# A nanobody against signal peptidase I

Our target was signal peptidase I: MRRQLLWTAAAAAAPVLAATALTWARRHFSVVTIAGGSMAPTYQDGDRVLVRRTDVRSLRAGDVVVIEEPRSGDQGGEVARSDVHQPATREWMIKRILALPGEPVPRADVPALATAPGEVVPRGCVVVVGDAGRRSYDSKQAGYFSLDRVLGVAVRPMRAN

We began with this nanobody: QVQLVESGGGLVQAGGSLRLSCAASRRDSSILVMAWFRQAPGKEREFVAKIGLQDGKTTYGDSVKGRFTISRDKGKNTVYLQMDSLKPEDTAVYYCAAVRDYDWDGSSDEVDYWGQGTQVTVSS

In silico complex, binder last:
């Protein structure tokens, strides 16, 4: 009788644990399709990539991140809701973090920041570069990107390069 | 493959203006720069202007600086060349080009896609 109750309880707990794990995975991971060649050869145009959604505090230099591309002139205070009329113009960028807030400004590697004020990357900013060098539009041209636009960390490609 | 289609060429009097258009057949997010070249008979293809598709930054060849303006329609796969104060020396076939290298220096041998070209003739 007690063994039957233990097996019944164990059998009921397994589906609940599986559902909880699946819900957790769906909240913390996404699959995105890479557009462009800025991370070649690490990632190619059309690659599907597993992205772990993450708190910006857990980011590290060298992480590959997916960043939402802002539309030109999209600098207003309430940006998150401002693009409901332009969903087709948003493209995902994938880049490698070179420097994070509080880290030294990488002036030697990032021409757009050569004369930037301050010794460290400002709060809310990130320095990103593409692995494809000249085939990447990134901080080398644009300087700082906003941490608010980071959607997550690329864990691995869904297809090997 | 992306196909580039130029339009807007024609015959114009010296001192006149003309506007060229180049439309890409589909989006290709790996294209970072679009540009115009021209080729007069018996001459090599000459860089005219380029524009960065993400930031709109432009660079011009010395012979056209101040007279030509390259622009883009960010919502479309289209770039334009506004040609003002045209001279007979501007007579050429004008080619649209697309490049996957943002730091591309304007060399014709590193262009990824070419258009068919459109004729511009400037009469004296």
């Amino acid at each position: 009788m007690r063994r039957q109750l233990l097996w019944t309880a164990a059998a009921a707990a397994a589906p609940v644990l599986a559902a909880t794990a699946l819900t957790w995975a769906r909240r913390h991971f996404s699959v995105v399709t890479i557009a462009g060649g800025s991370m070649a050869p690490t990632y190619q145009d059309g690659d599907r990539v597993l992205v772990r959604r993450t708190d910006v505090r857990s980011l590290r230099a060298g992480d590959v991140v997916v960043i939402e591309e802002p539309r030109s002139g999209d600098q207003g205070g309430e940006v998150a809701r401002s693009d409901v009329h332009q969903p087709a113009t948003r493209e995902w960028m994938i880049k490698r973090i070179l420097a994070l807030p509080g880290e030294p400004v990488p002036r030697a590697d990032v021409p757009a920041l050569a004369t930037a004020p301050g010794e460290v990357v400002p709060r809310g900013c990130v320095v990103v570069v593409g692995d494809a060098g000249r085939r990447s539009y990134d901080s080398k041209q644009a300087g700082y990107f906003s941490l608010d636009r980071v959607l997550g960390v690329a864990v691995r490609p869904m297809r090997a390069n | 493959q992306v196909q580039l289609v130029e339009s807007g060429g024609g015959l114009v009097q010296a001192g006149g203006s003309l506007r060229l258009s180049c439309a890409a057949s589909r989006r290709d997010s790996s294209i970072l720069v679009m540009a115009w070249f021209r080729q007069a008979p018996g001459k090599e293809r000459e860089f005219v202007a380029k524009i960065g598709l993400q930031d709109g930054k432009t660079t011009y060849g010395d012979s056209v600086k101040g007279r030509f303006t390259i622009s883009r329609d960010k919502g479309k796969n289209t770039v334009y060349l506004q040609m003002d104060s045209l001279k007979p020396e501007d007579t050429a076939v004008y080619y649209c080009a697309a490049v996957r290298d943002y730091d591309w220096d304007g060399s014709s041998d590193e262009v990824d896609y070419w258009g068919q070209g459109t004729q511009v003739t400037v009469s004296s």

The site consisted mostly of loops, with target A35, G36 and G37 in one patch, the acidic target residues D45, E69 and E91, and a stretch from target R134 to Q141. Target residues are labelled as such, all others are the binder's, and numbering is sequential along each chain. Every structure and binding outcome here was computed rather than measured. Each variant was compared with the best design so far, its parent sequence.

## Around target R134 to Y137

We start with D55→F in CDR2, where the aspartate lay against target Y137. With phenylalanine in place, the binder was predicted to underperform the parent sequence. No reliable pose emerged, so we can only suspect that the ring fitted poorly.

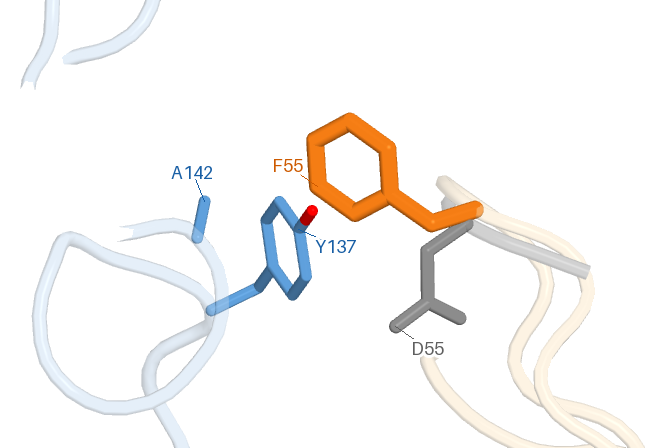
D55→F is laid onto the earlier pose near target Y137 and A142, with the old side chain gray, the new one orange and target residues blue. Dashes in these pictures mark polar contacts in a single prediction; a bond that most other predictions lack is treated as absent in the text.

Next came D103→W in CDR3, whose backbone hydrogen-bonded to target R134. Predicted affinity was compromised. The binder could not be placed with confidence, leaving no contacts to explain why.

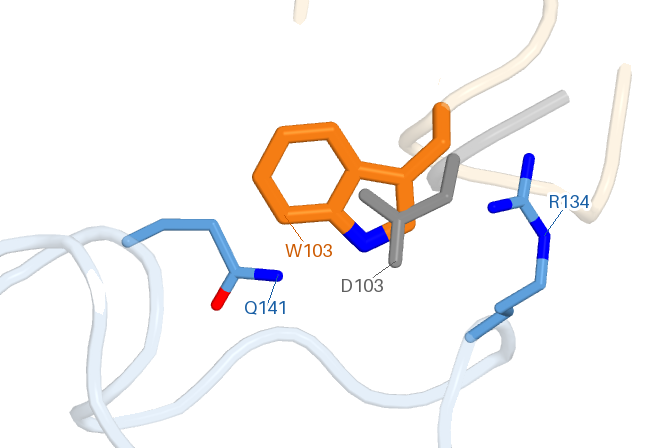
D103→W is shown with target R134 and Q141.

D105→E lengthened a CDR3 side chain that had no steady target contact. Modelled binding remained comparable, and the parent sequence stayed. Glutamate found no partner either, which probably explained the indifference.

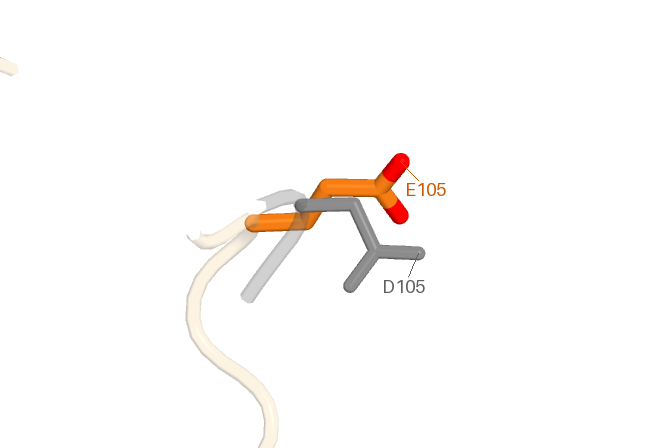
D105→E is shown with no target residue close enough to draw.

D103→R reversed the charge at the position whose backbone bonded to target R134. This binder was expected to fall short of the parent sequence. Its pose was uncertain, though repulsion from that target arginine was plausible.

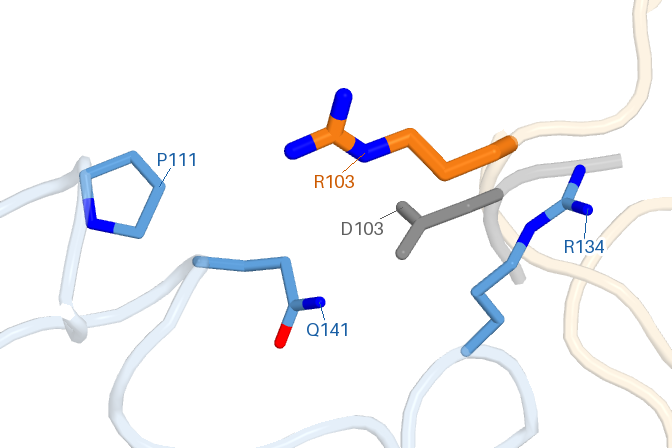
D103→R is shown with target P111, R134 and Q141.

In CDR1, L32→I altered a leucine nestled against target R135 and S136. Computed affinity declined, and no dependable pose was found. The two side chains differ only in branching, so shape may have mattered here.

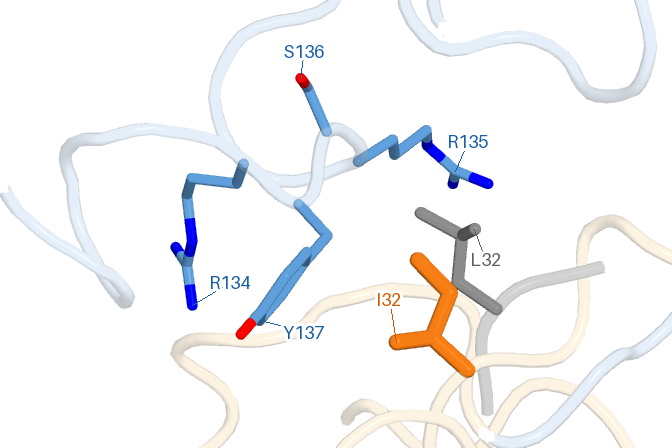
L32→I is shown with target R134 through Y137.

R100→L replaced a CDR3 arginine that only grazed target R134 and R135. Predicted binding improved greatly, and this became the parent sequence. Leucine settled against target R135, while hydrogen bonds appeared from the S29 backbone to target D45 and from S30 to the backbone of target G37. The substitution probably relieved repulsion between arginines while offering a nonpolar surface for packing.

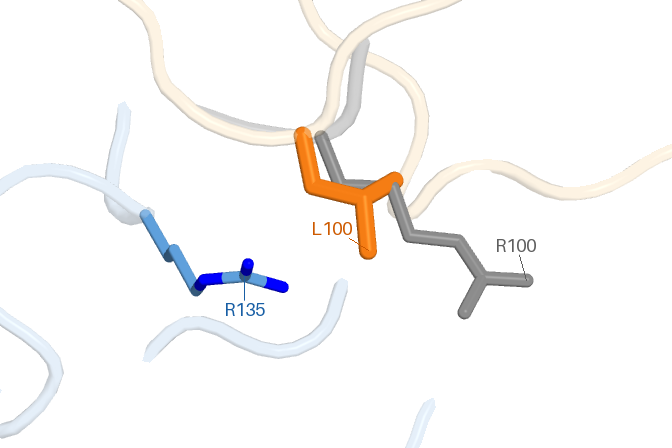
R100→L is shown with target R135.

## The acidic residues and the arginine pair

R27→P changed a CDR1 arginine that leaned on target E91 and formed a salt bridge with it. With proline in place, the binder was predicted to trail the parent sequence badly. Proline made no steady contact, the pose shifted, both recently gained hydrogen bonds vanished, and D28 moved away from target D45. Losing the charge pair and constraining the backbone could each have contributed.

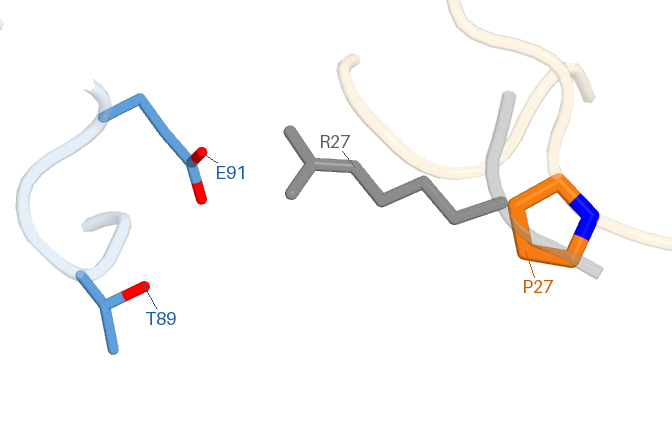
R27→P is shown with target T89 and E91.

One variant combined L32→N, D55→F and L100→K. Both leucines had touched target R135, L32 also met target S136, and D55 met target Y137. Predicted affinity was severely compromised, with no trustworthy pose. Lysine may have restored the repulsion at position 100, but the blame could not be divided.

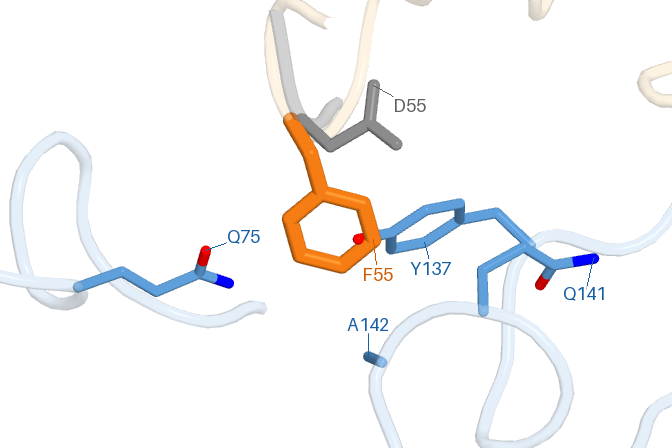
D55→F is laid onto the earlier pose near target Q75, Y137, Q141 and A142.

Then came S30→R, Q54→H and D103→W together. S30 had bonded to the backbone of target G37, Q54 had bonded to target E69 and touched target Y137, and D103 had rested on target R134, bonding through its own backbone. Modelled binding improved, and all three were carried forward.

R30 now lay against target G36 and D45, a sensible place for a positive charge, although S29 lost its backbone bond to target D45. H54 kept glutamine's contacts and added packing against target E69. W103 kept its hold on target R134 and reached target K140 and Q141. Broader contact may have helped, but no substitution could claim the credit. Remember that the same tryptophan had fared worse alone in the starting design.

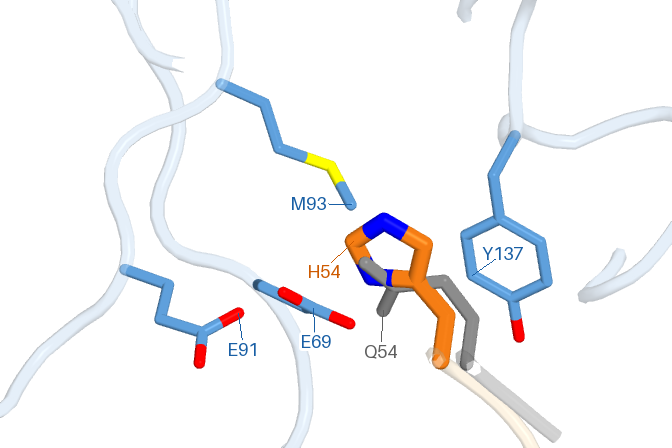
Q54→H is shown with target E69, E91, M93 and Y137.

## CDR3 along target R134

D101→N removed the charge from a residue that sat against target R134 in a salt bridge. The binder was predicted to fall far behind the parent sequence. Asparagine still packed there and made a hydrogen bond, which pointed to the charge itself as the valuable feature.

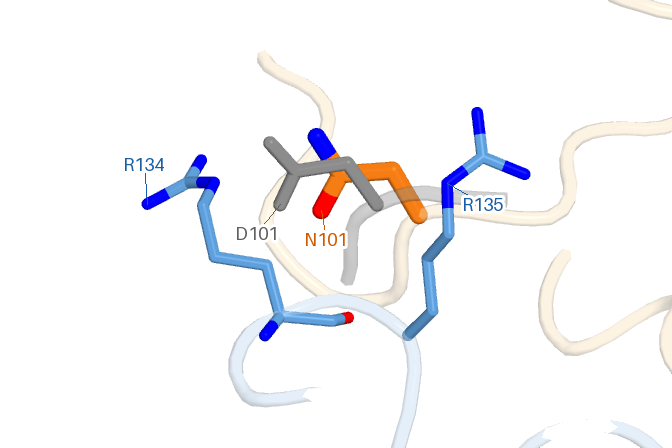
D101→N is shown with target R134 and R135.

L32→T, D55→I and Y102→W arrived together. L32 had contacted target R135 and S136, and D55 target Y137. Y102 had lain against target Y137 and Q141, with a backbone-to-backbone hydrogen bond to target R134. Computed affinity dropped sharply. Without a credible pose, the contacts could not tell us which change mattered.

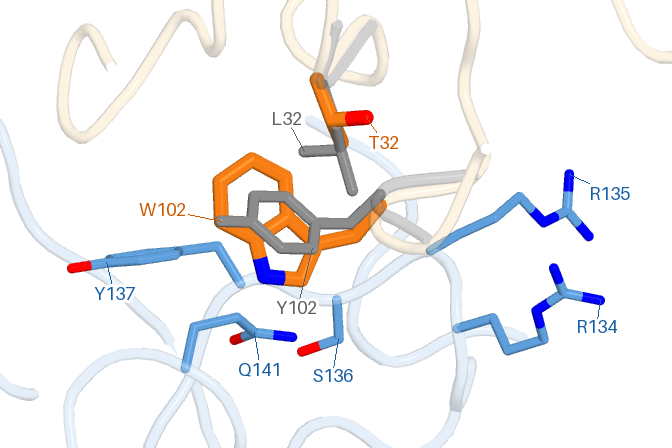
Y102→W and L32→T are shown with target R134 through Y137 and Q141.

Another variant joined R30→S, L32→H and Y102→D, changing the residue beside target G36 and D45 and two that lined the stretch from target R134 to Q141. Predicted binding deteriorated greatly, and the pose was unresolved. Lost packing was a possible cause, though no substitution was isolated.

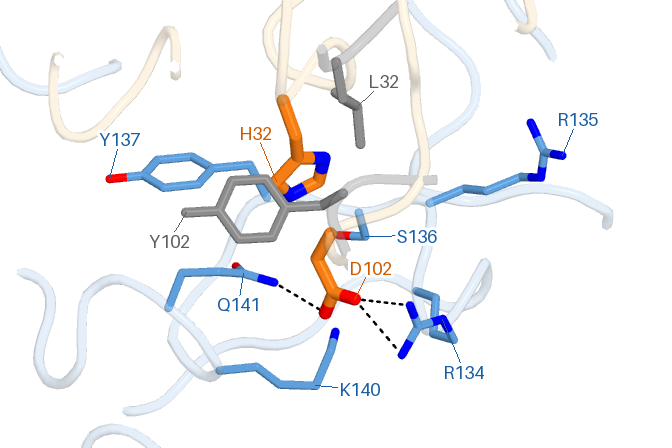
L32→H and Y102→D are shown with target R134 through Y137, K140 and Q141.

Y102→F removed just the hydroxyl from the ring beside target Y137 and Q141. With phenylalanine in place, the binder was expected to underperform the parent sequence by a wide margin. Yet F102 kept both those contacts and the backbone bond, while H54 lost its packing against target E69. The hydroxyl evidently mattered, but these contacts did not really explain why.

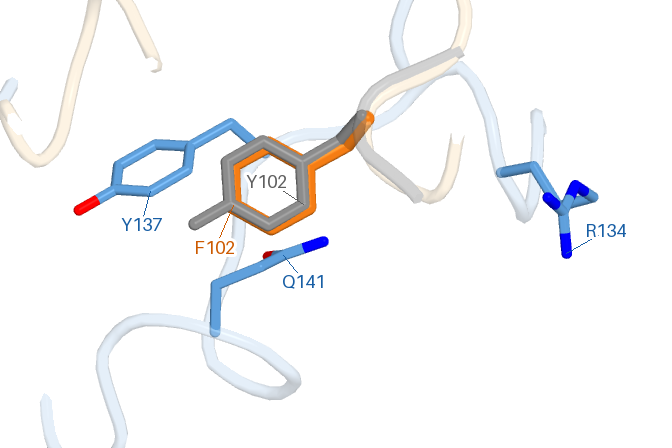
Y102→F is shown with target R134, Y137 and Q141.

## CDR1 beside target A35 and D45

S29→A also removed a hydroxyl, this time from a residue touching target A35. Predicted affinity improved, giving a new parent sequence. Alanine kept the same contact, and perhaps a nonpolar methyl group better suited the target's own.

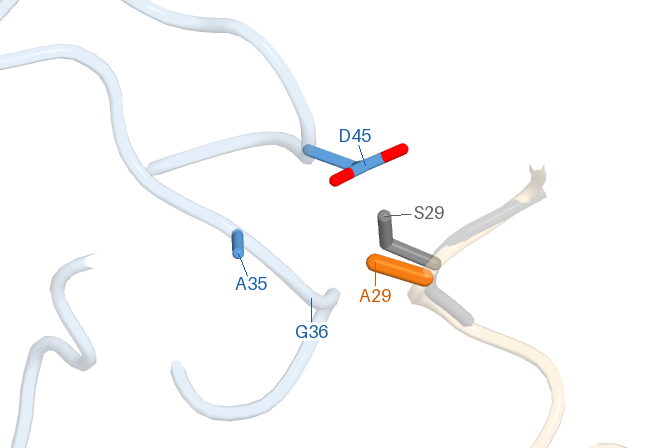
S29→A is shown with target A35, G36 and D45.

A29→S, H54→Y and L100→E then changed the partners of target A35, target E69 and Y137, and target R135, respectively. Modelled binding deteriorated steeply. Serine added hydrogen bonds to target D45 and the backbone of target G36, tyrosine retained histidine's contacts, and glutamate traded packing for a salt bridge with target R135. Elsewhere, W103 picked up contact with target K140, and L32 lost target S136. The new polar bonds may not have repaid the cost of shedding water, though only the serine had been compared separately.

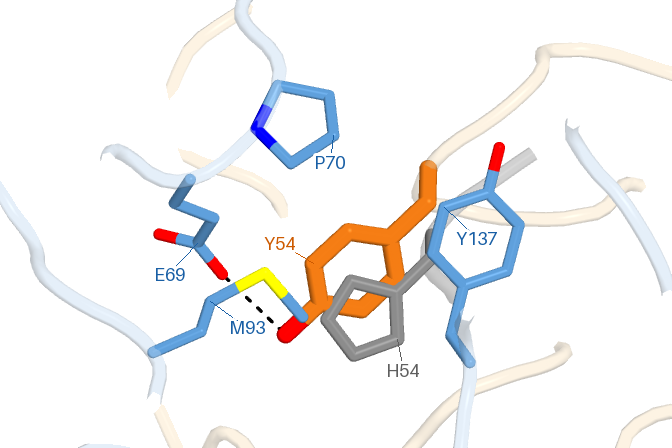
H54→Y is shown with target E69, P70, M93 and Y137.

D28→W replaced an aspartate lying close to the like charge of target D45. This binder was predicted to be much weaker than the parent sequence. Tryptophan scarcely reached target D45, and R30 now sat near the like charge of target R135. One repulsion may have been exchanged for another, with little packing in return.

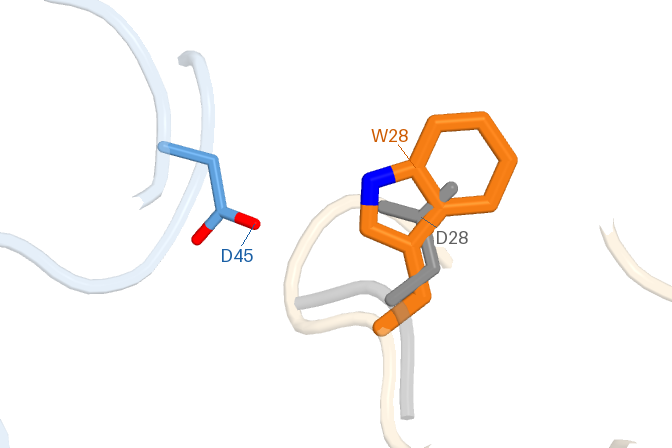
D28→W is shown with target D45.

## The whole interface

The best design carried S29→A, S30→R, Q54→H, R100→L and D103→W. Its interface was confidently modelled, and its predicted binding was far better than the starting design's.

Its sequence was: QVQLVESGGGLVQAGGSLRLSCAASRRDARILVMAWFRQAPGKEREFVAKIGLHDGKTTYGDSVKGRFTISRDKGKNTVYLQMDSLKPEDTAVYYCAAVLDYWWDGSSDEVDYWGQGTQVTVSS

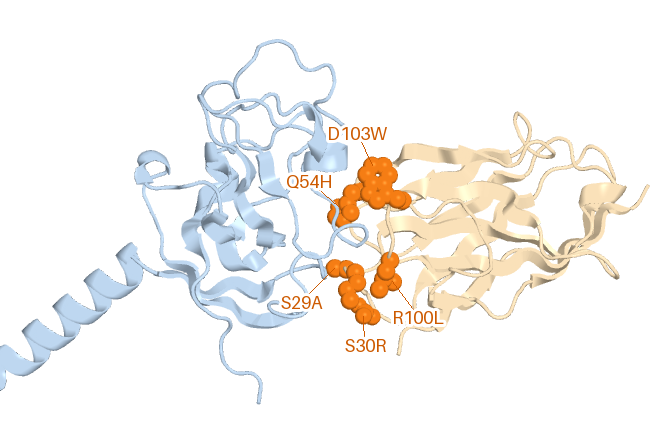
The final complex is shown with the target pale blue, the binder pale orange and side chains that differ from the start as orange spheres.

So what did this target want? At target R134 and R135, the predictions favored a negative charge at binder position 101 and a nonpolar leucine at 100, with leucine at 32 and tyrosine at 102 along the same stretch. In CDR1, they favored arginine at 27 for target E91 and a small alanine at 29 for target A35. R30, H54 and W103 were supported only as a group.

The predictions argued against arginine at 100 or 103, proline at 27, and bulky aromatics in place of D28 or D55. They also warned against seemingly gentle changes, such as rebranching L32, neutralizing D101 or taking the hydroxyl from Y102.